The target is a DUF6877 domain-containing protein from Listeria, and the sequence used here may be just one domain of it. The site combines helical surfaces, rich in leucine and isoleucine, with loops bearing an aspartate and a lysine.

Target sequence: MSQPDYLAELEAISDKVPLVVLADVNNRINDWILSGGKATDNYVKQKVDYAKMWAEKGAKDSEQI

The binder is a nanobody, which starts as: QLQLVESGGGLVQAGGSMRLSCAASGSIRLLIMGWHRQAPGKQRELVAAIIGGATKYDDSVKGRFTISRDNTKNTVYLQMNSLKVEDTAVYYCARFTDYFSADAYYWGQGTQVTVSS

The two are predicted to dock like this:
């Protein structure tokens, strides 16, 4: 049965996320997991959602002419 | 879902070495990856896990096994040294939900490792 796979979601959009943002998000997620958190926790979702916002912002900026 | 394909298993004498490989069908660089094993009549158990640069080992293999990965090849490795008969098991590459337990999203088909005395 499916558990949420927030890390796969992050990987799928990672090429659209500014590098500094991706590094920050990844560091925070890794710290969470290495401190006993789980990849399925809401904290991880929140960090991935934050990265998605930046991926979307970059897409909108690139659509300006 | 990534496809995970294990290879490198076989028969080896006690004290010998073997390297297992796990080829993934896509990027693994941000994922928790690792290895489980299941000996006959036993439950599947964690062997090793890797996330970023951090690695973890079950106490029974610490100092003998080394997990590593090559993100450019989307491949996870398990170097097994000083093998013991009790290391005999099917070894599964896994994509984990949990770094500290055997919880995983899915596993590969497994590769048999048999250590003879």
């Amino acid at each position: 049965m499916s558990q949420p796979d927030y890390l796969a979601e992050l990987e799928a959009i990672s090429d659209k996320v500014p590098l500094v943002v991706l590094a920050d998000v990844n560091n925070r997620i890794n710290d969470w997991i290495l401190s006993g958190g789980k990849a399925t926790d809401n904290y991880v979702k929140q960090k991935v959602d934050y990265a998605k916002m930046w991926a979307e912002k970059g897409a909108k900026d690139s659509e300006q002419i | 879902q990534l496809q995970l394909v294990e290879s490198g298993g076989g028969l080896v004498q006690a004290g010998g070495s073997m390297r297992l490989s796990c080829a993934a069908s896509g990027s693994i660089r941000l994922l928790i990856m690792g290895w489980h094993r299941q000996a006959p009549g036993k439950q599947r158990e964690l062997v090793a896990a890797i996330i970023g640069g951090a690695t973890k080992y079950d106490d029974s293999v610490k100092g003998r096994f080394t997990i590593s990965r090559d993100n450019t090849k989307n491949t996870v490795y398990l170097q097994m040294n000083s093998l013991k008969v009790e290391d005999t098991a099917v070894y599964y590459c896994a994509r984990f939900t949990d770094y500290f337990s055997a919880d995983a999203y899915y596993w590969g088909q497994g590769t048999q490792v048999t250590v003879s005395s």

Every complex described here is modeled, and the outcomes are predictions from those models, not measurements. Residues are numbered sequentially along each chain, not by an antibody scheme. Each mutant edits the best nanobody so far, called the reference, in its binding loops, CDR1 to CDR3.

## Two aromatics in CDR1

What happens with tyrosine in place of Leu30 and tryptophan in place of Leu31? Predicted affinity decreases sharply. In the reference, Leu30 rests against the target's Leu10, Glu11 and Asn26, and Leu31 against its Leu7. The mutant cannot be placed reliably, perhaps because two large rings crowd this helical surface.

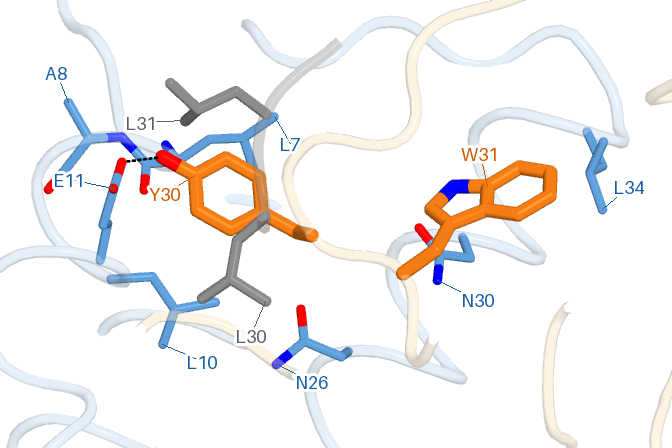
Tyr30 and Trp31 (new side chains, orange) replace the leucines (old, gray) near target Leu7, Leu10 and Glu11 (blue). The close-ups each come from a single predicted structure, whose polar contacts are dashed; a bond that most other predictions lack is treated as absent in the text.

## Positions 31 and 103

What about tyrosine in place of Leu31, with glutamate in place of Asp103 in CDR3? This mutant is superior by the score and becomes the reference. Tyr31 keeps the contact with target Leu7 and adds neighboring Ala8. Where Asp103 has no steady partner, the longer Glu103 forms a salt bridge with target Lys38. Either gain may offset the contacts that binder Tyr105 loses against target Gln3 and Pro4.

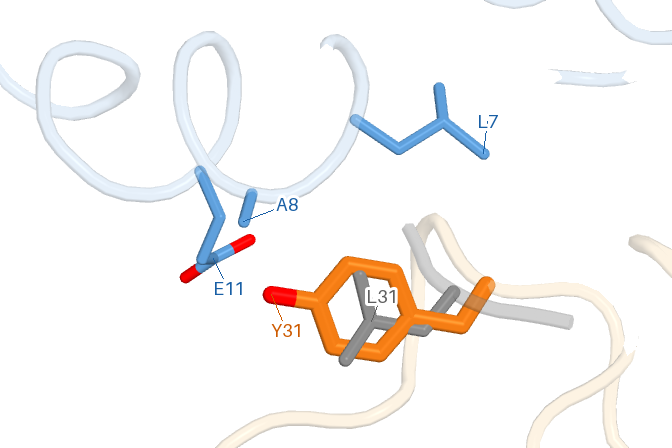
Tyrosine replaces Leu31 beside target Leu7, Ala8 and Glu11.

## Shorter side chains at 32 and 95

How do valine in place of Ile32 and serine in place of Arg95 fare? The calculation strongly disfavors them. Ile32 touches target Ile33, and Arg95 forms a salt bridge with target Asp5. The mutant's placement is uncertain, but serine lacks the charge and reach for that bridge.

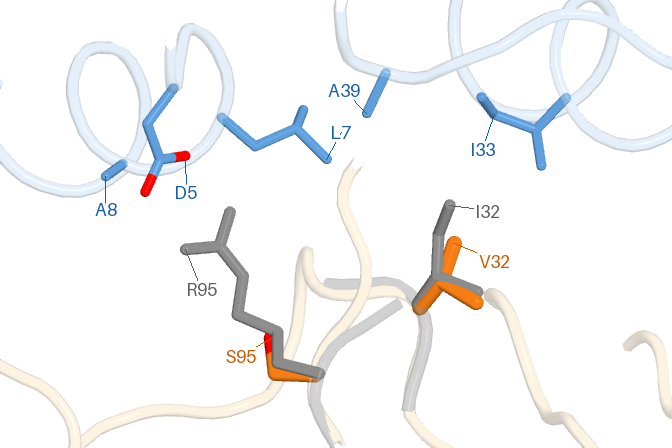
Val32 and Ser95 are overlaid on the reference pose near target Ile33 and Asp5.

## Isoleucine and serine in CDR1

What follows from isoleucine in place of Leu30 and serine in place of Tyr31? The predicted effect is strongly negative, and no convincing complex emerges. Serine probably cannot cover target Leu7 and Ala8 as tyrosine does, while isoleucine's earlier branch may fit poorly beside target Leu10.

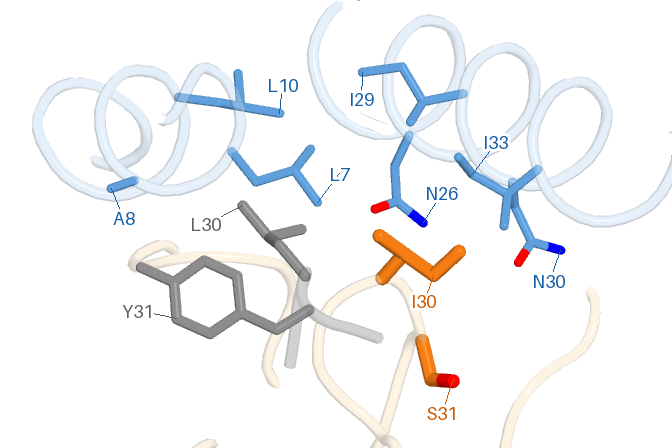
Ile30 and Ser31 appear with target Leu7, Ala8, Leu10 and Asn26.

## Positions 51 and 99

Does predicted affinity change with leucine in place of Ile51 and glycine in place of Tyr99? It decreases greatly. Both original residues lie against the target's Ile33 and Leu34, and Ile51, in CDR2, also meets its Asn30. The edits may disturb this hydrophobic patch, though the model is too uncertain to show how.

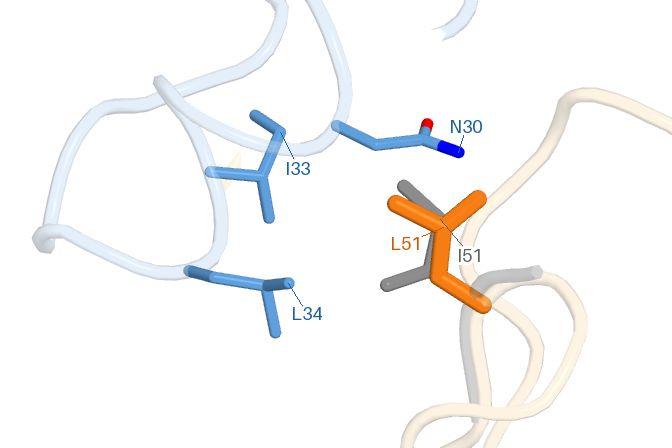
Leucine replaces Ile51 on the reference pose, beside target Asn30, Ile33 and Leu34.

## Exchanging two tyrosines

What do glutamine in place of Tyr31 and glutamate in place of Tyr105 do? They are predicted to be highly deleterious, leaving no dependable pose. The rings that cover target Leu7 and Thr40 are gone. Tyr105 also lies against target Asp5, so glutamate there could meet charge repulsion.

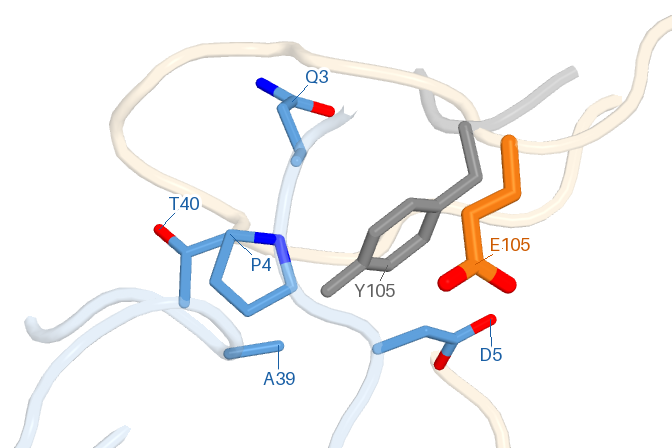
Glutamate replaces Tyr105 on the reference pose, near target Pro4, Asp5 and Thr40.

## Positions 32 and 99

And leucine in place of Ile32, with asparagine in place of Tyr99? The mutant is far inferior by the score. Both original side chains touch target Ile33, so altering them together may loosen the fit around it. The new contacts remain unresolved.

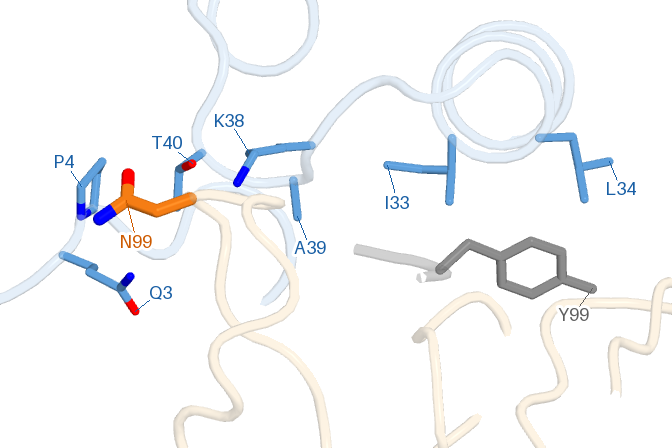
Asparagine replaces Tyr99 on the reference pose, near target Ile33 and Leu34.

## Histidine and alanine

How does the nanobody respond to histidine in place of Tyr31 and alanine in place of Tyr99? Predicted affinity decreases steeply, and its orientation becomes uncertain. Smaller residues now stand where tyrosines meet target Leu7 and Ile33, but the pair does not separate their effects.

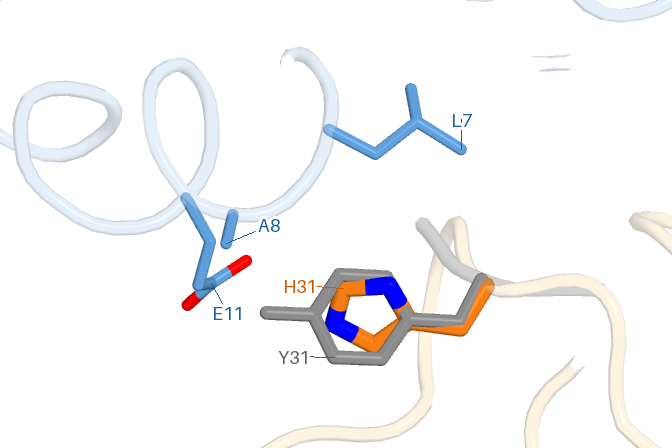
Histidine replaces Tyr31 on the reference pose, beside target Leu7, Ala8 and Glu11.

## Valine and proline in CDR3

What comes of valine in place of Thr97 and proline in place of Tyr99? The pair is heavily disfavored by the calculation. In the reference, Thr97 forms a backbone-to-backbone hydrogen bond with target Ala39. Proline might bend the loop away from that pairing, although there is no reliable structure to confirm it.

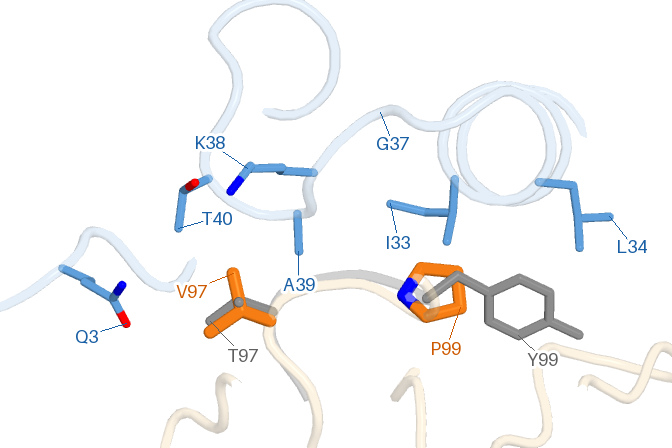
Val97 and Pro99 are overlaid on the reference pose near target Ile33, Leu34 and Ala39.

## Tyrosine and isoleucine in CDR3

What if those positions take tyrosine in place of Thr97 and isoleucine in place of Tyr99? The predicted effect is again very negative, with no settled pose. The bond to target Ala39 needs no particular side chain, but a bulky ring could keep the backbones apart.

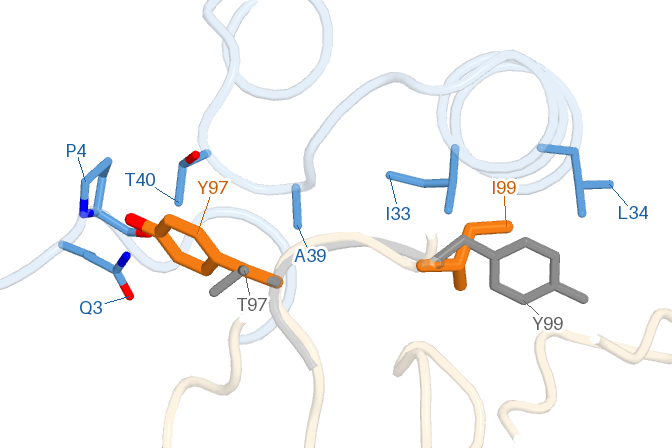
Tyr97 and Ile99 are overlaid on the reference pose near target Ile33, Ala39 and Thr40.

## Positions 96 and 105

Where do alanine in place of Phe96 and phenylalanine in place of Tyr105 lead? Predicted affinity increases, and both edits are carried forward. Position 105 gives up its hydrogen bond to the target's Pro4 backbone, keeps touching its Asp5 and Thr40, and adds its Gln3 and Ala39. This suggests the ring matters more than the hydroxyl. Position 96 has no steady target contact before or after, but could act through loop shape.

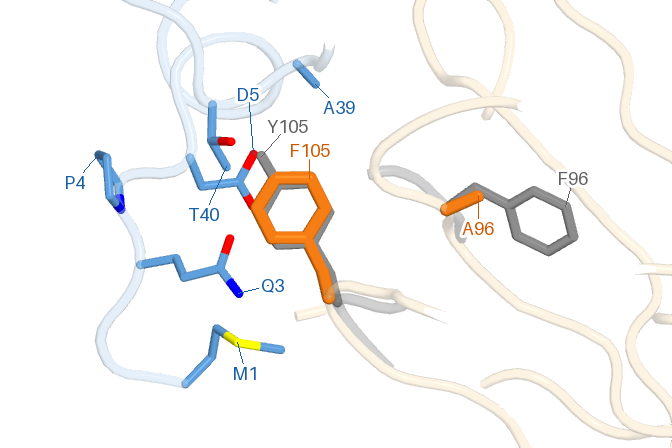
Phe105 and Ala96 appear with target Gln3, Asp5, Ala39 and Thr40.

## Histidine and asparagine

What is the effect of histidine in place of Tyr31 with asparagine in place of Tyr99? It is predicted to be severely deleterious. No trustworthy complex results, possibly because these smaller, polar residues cover target Leu7, Ile33 and Leu34 less well than the tyrosines.

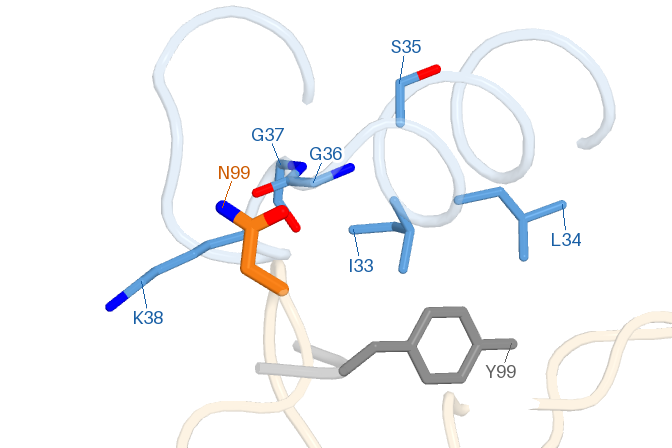
Asparagine replaces Tyr99 on the reference pose, near target Ile33, Leu34 and Gly36.

## Positions 32 and 105

How do glycine in place of Ile32 and asparagine in place of Phe105 compare? They are much inferior by the score, and the binding geometry is unclear. Glycine leaves no side chain for target Ile33, and asparagine probably cannot match the ring's broad contact with the target's loops.

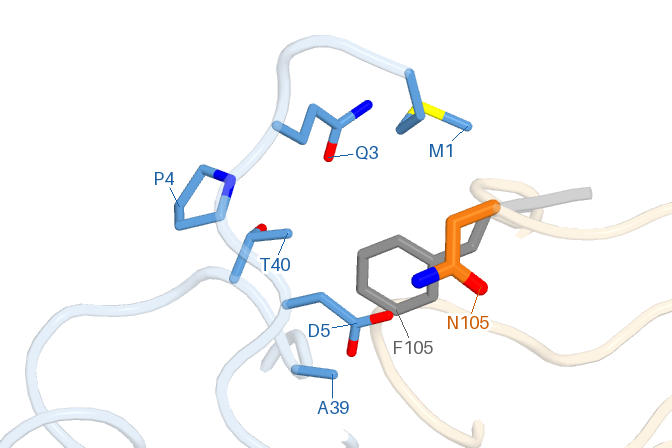
Asparagine replaces Phe105 on the reference pose, near target Asp5, Ala39 and Thr40.

## Changing charges

What about lysine in place of Ile32 and threonine in place of Glu103? The calculation disfavors this mutant by a wide margin. Its pose is doubtful, but plausible costs are a charge beside the target's hydrophobic Ile33 and loss of the salt bridge to its Lys38.

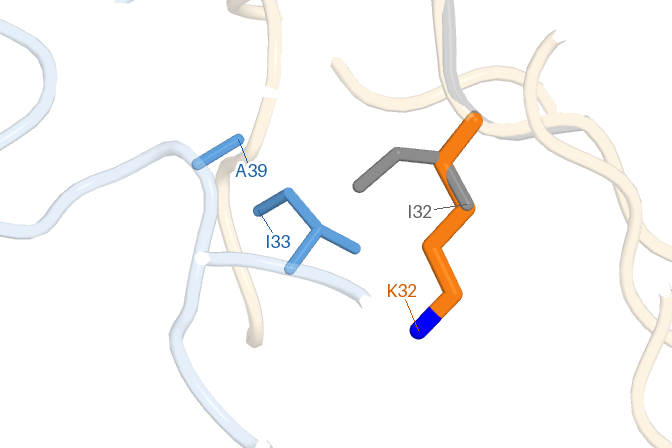
Lysine replaces Ile32 on the reference pose, near target Ile33 and Ala39.

## Positions 99 and 100

What happens with alanine in place of Tyr99 and methionine in place of Phe100? The predicted effect is positive, making this the reference. Ala99 only grazes target Ile33 and no longer reaches target Leu34, while Met100 meets target Gly36 just as phenylalanine does. Binder Arg29 also loses its salt bridge to target Glu11.

These contacts do not explain the gain. Still, Tyr99 is dispensable in this setting, a reason not to blame its loss alone for the earlier results.

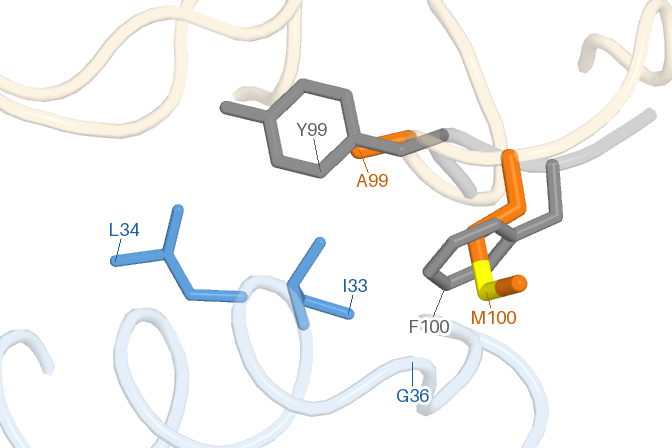
Ala99 and Met100 appear with target Ile33, Leu34 and Gly36.

## Positions 51 and 105

How does valine in place of Ile51 combine with arginine in place of Phe105? Predicted affinity decreases markedly, with no clear docking arrangement. Valine may fall short of target Asn30, Ile33 and Leu34. Arginine could in principle pair with target Asp5, but it sacrifices the ring that lies there.

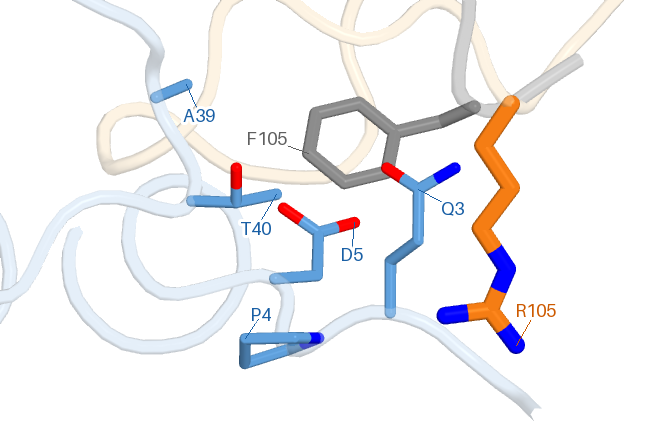
Arginine replaces Phe105 on the reference pose, near target Asp5, Ala39 and Thr40.

## Positions 30 and 51

What do lysine in place of Leu30 and asparagine in place of Ile51 bring? The predicted effect is large and negative. Polar groups probably suit target Leu10, Ile33 and Leu34 less than the original hydrocarbon side chains do, though the mutant's own contacts cannot be established.

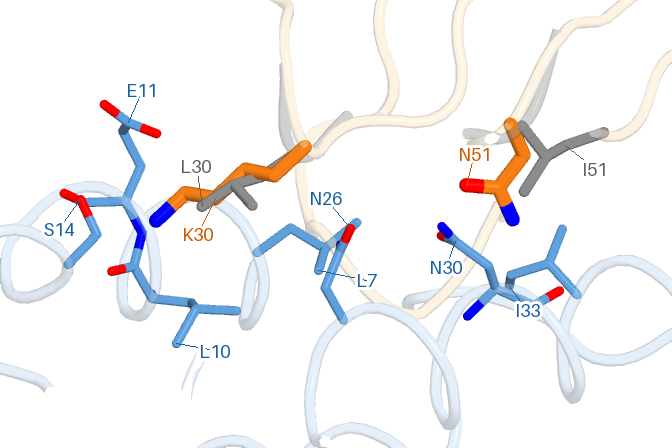
Lys30 and Asn51 are overlaid on the reference pose near target Leu10, Asn26, Asn30 and Ile33.

## Revisiting 31 and 103

What if two starting residues return, leucine in place of Tyr31 and aspartate in place of Glu103? The change is predicted to be about neutral, and the reference stays. Leu31 loses the target's Ala8 but keeps its Leu7 and Glu11, and aspartate now manages the bridge to its Lys38. Binder Ser27, Arg29 and Leu30 gain hydrogen bonds to target Glu11, while Met100 leaves target Gly36. The earlier advantage of Tyr31 with Glu103 thus seems to depend on the surrounding sequence.

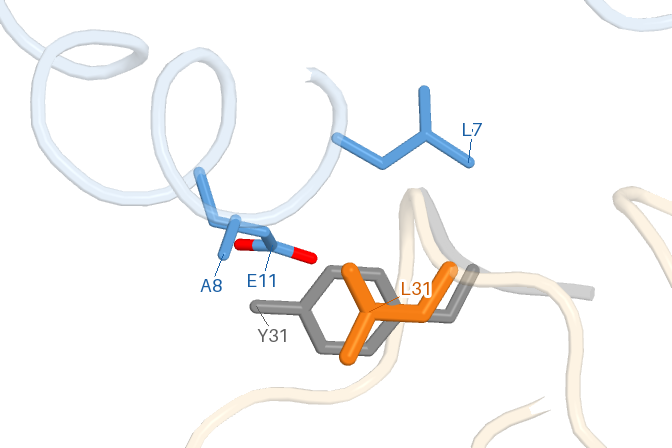
Leucine replaces Tyr31 beside target Leu7, Ala8 and Glu11.

## Histidine and phenylalanine in CDR1

How do histidine in place of Leu30 and phenylalanine in place of Tyr31 fare? They are far inferior by the score, and the nanobody shifts on the target. Position 30 trades target Leu10, Glu11 and Asn26 for Leu7, while position 31 moves from the target's Leu7 patch to its Asn30. Histidine may fit poorly in leucine's niche, but neither edit is tested alone.

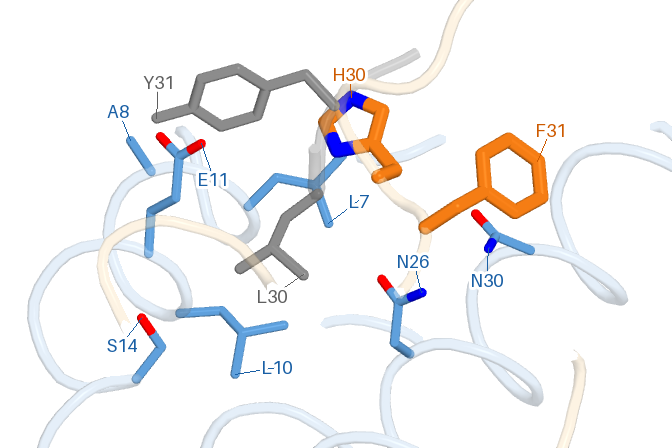
His30 and Phe31 appear with target Leu7, Leu10, Glu11 and Asn30.

## What the predictions favor

The best design is the mutant that introduces Ala99 and Met100, and it also inherits Tyr31, Ala96, Glu103 and Phe105. It is far superior to the start by the score, and its interface is modeled with confidence.

Its sequence is: QLQLVESGGGLVQAGGSMRLSCAASGSIRLYIMGWHRQAPGKQRELVAAIIGGATKYDDSVKGRFTISRDNTKNTVYLQMNSLKVEDTAVYYCARATDAMSAEAFYWGQGTQVTVSS

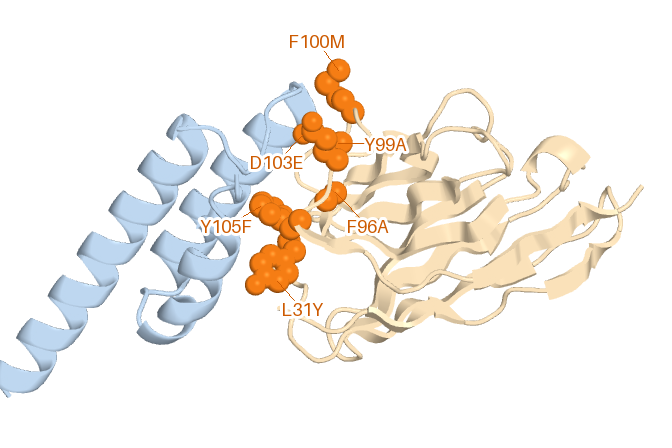
The final complex shows the target in pale blue and the binder in pale orange, with side chains that differ from the start as orange spheres.

Against the target's helices, the predictions favor hydrophobic side chains of the appropriate shape: Leu30 beside target Leu10, tyrosine or leucine at 31 over target Leu7, and Ile32 and Ile51 around target Ile33. Binder Ala54 and Lys56 add contact with target Leu34.

Against the loops, they favor complementary charges, with Arg95 facing target Asp5 and an acidic residue at 103 facing target Lys38. They also favor Thr97's backbone pairing with target Ala39 and an aromatic ring at 105. Position 99 can be small, at least alongside Met100.

The calculations disfavor mutants that put polar or charged residues at the main hydrophobic contacts, remove the salt bridges, or add rings at 30 or 97. Even conservative swaps at 30, 32 and 51 appear only in strongly disfavored mutants. Because the edits all come in pairs, these preferences are firmer for combinations than for any single residue.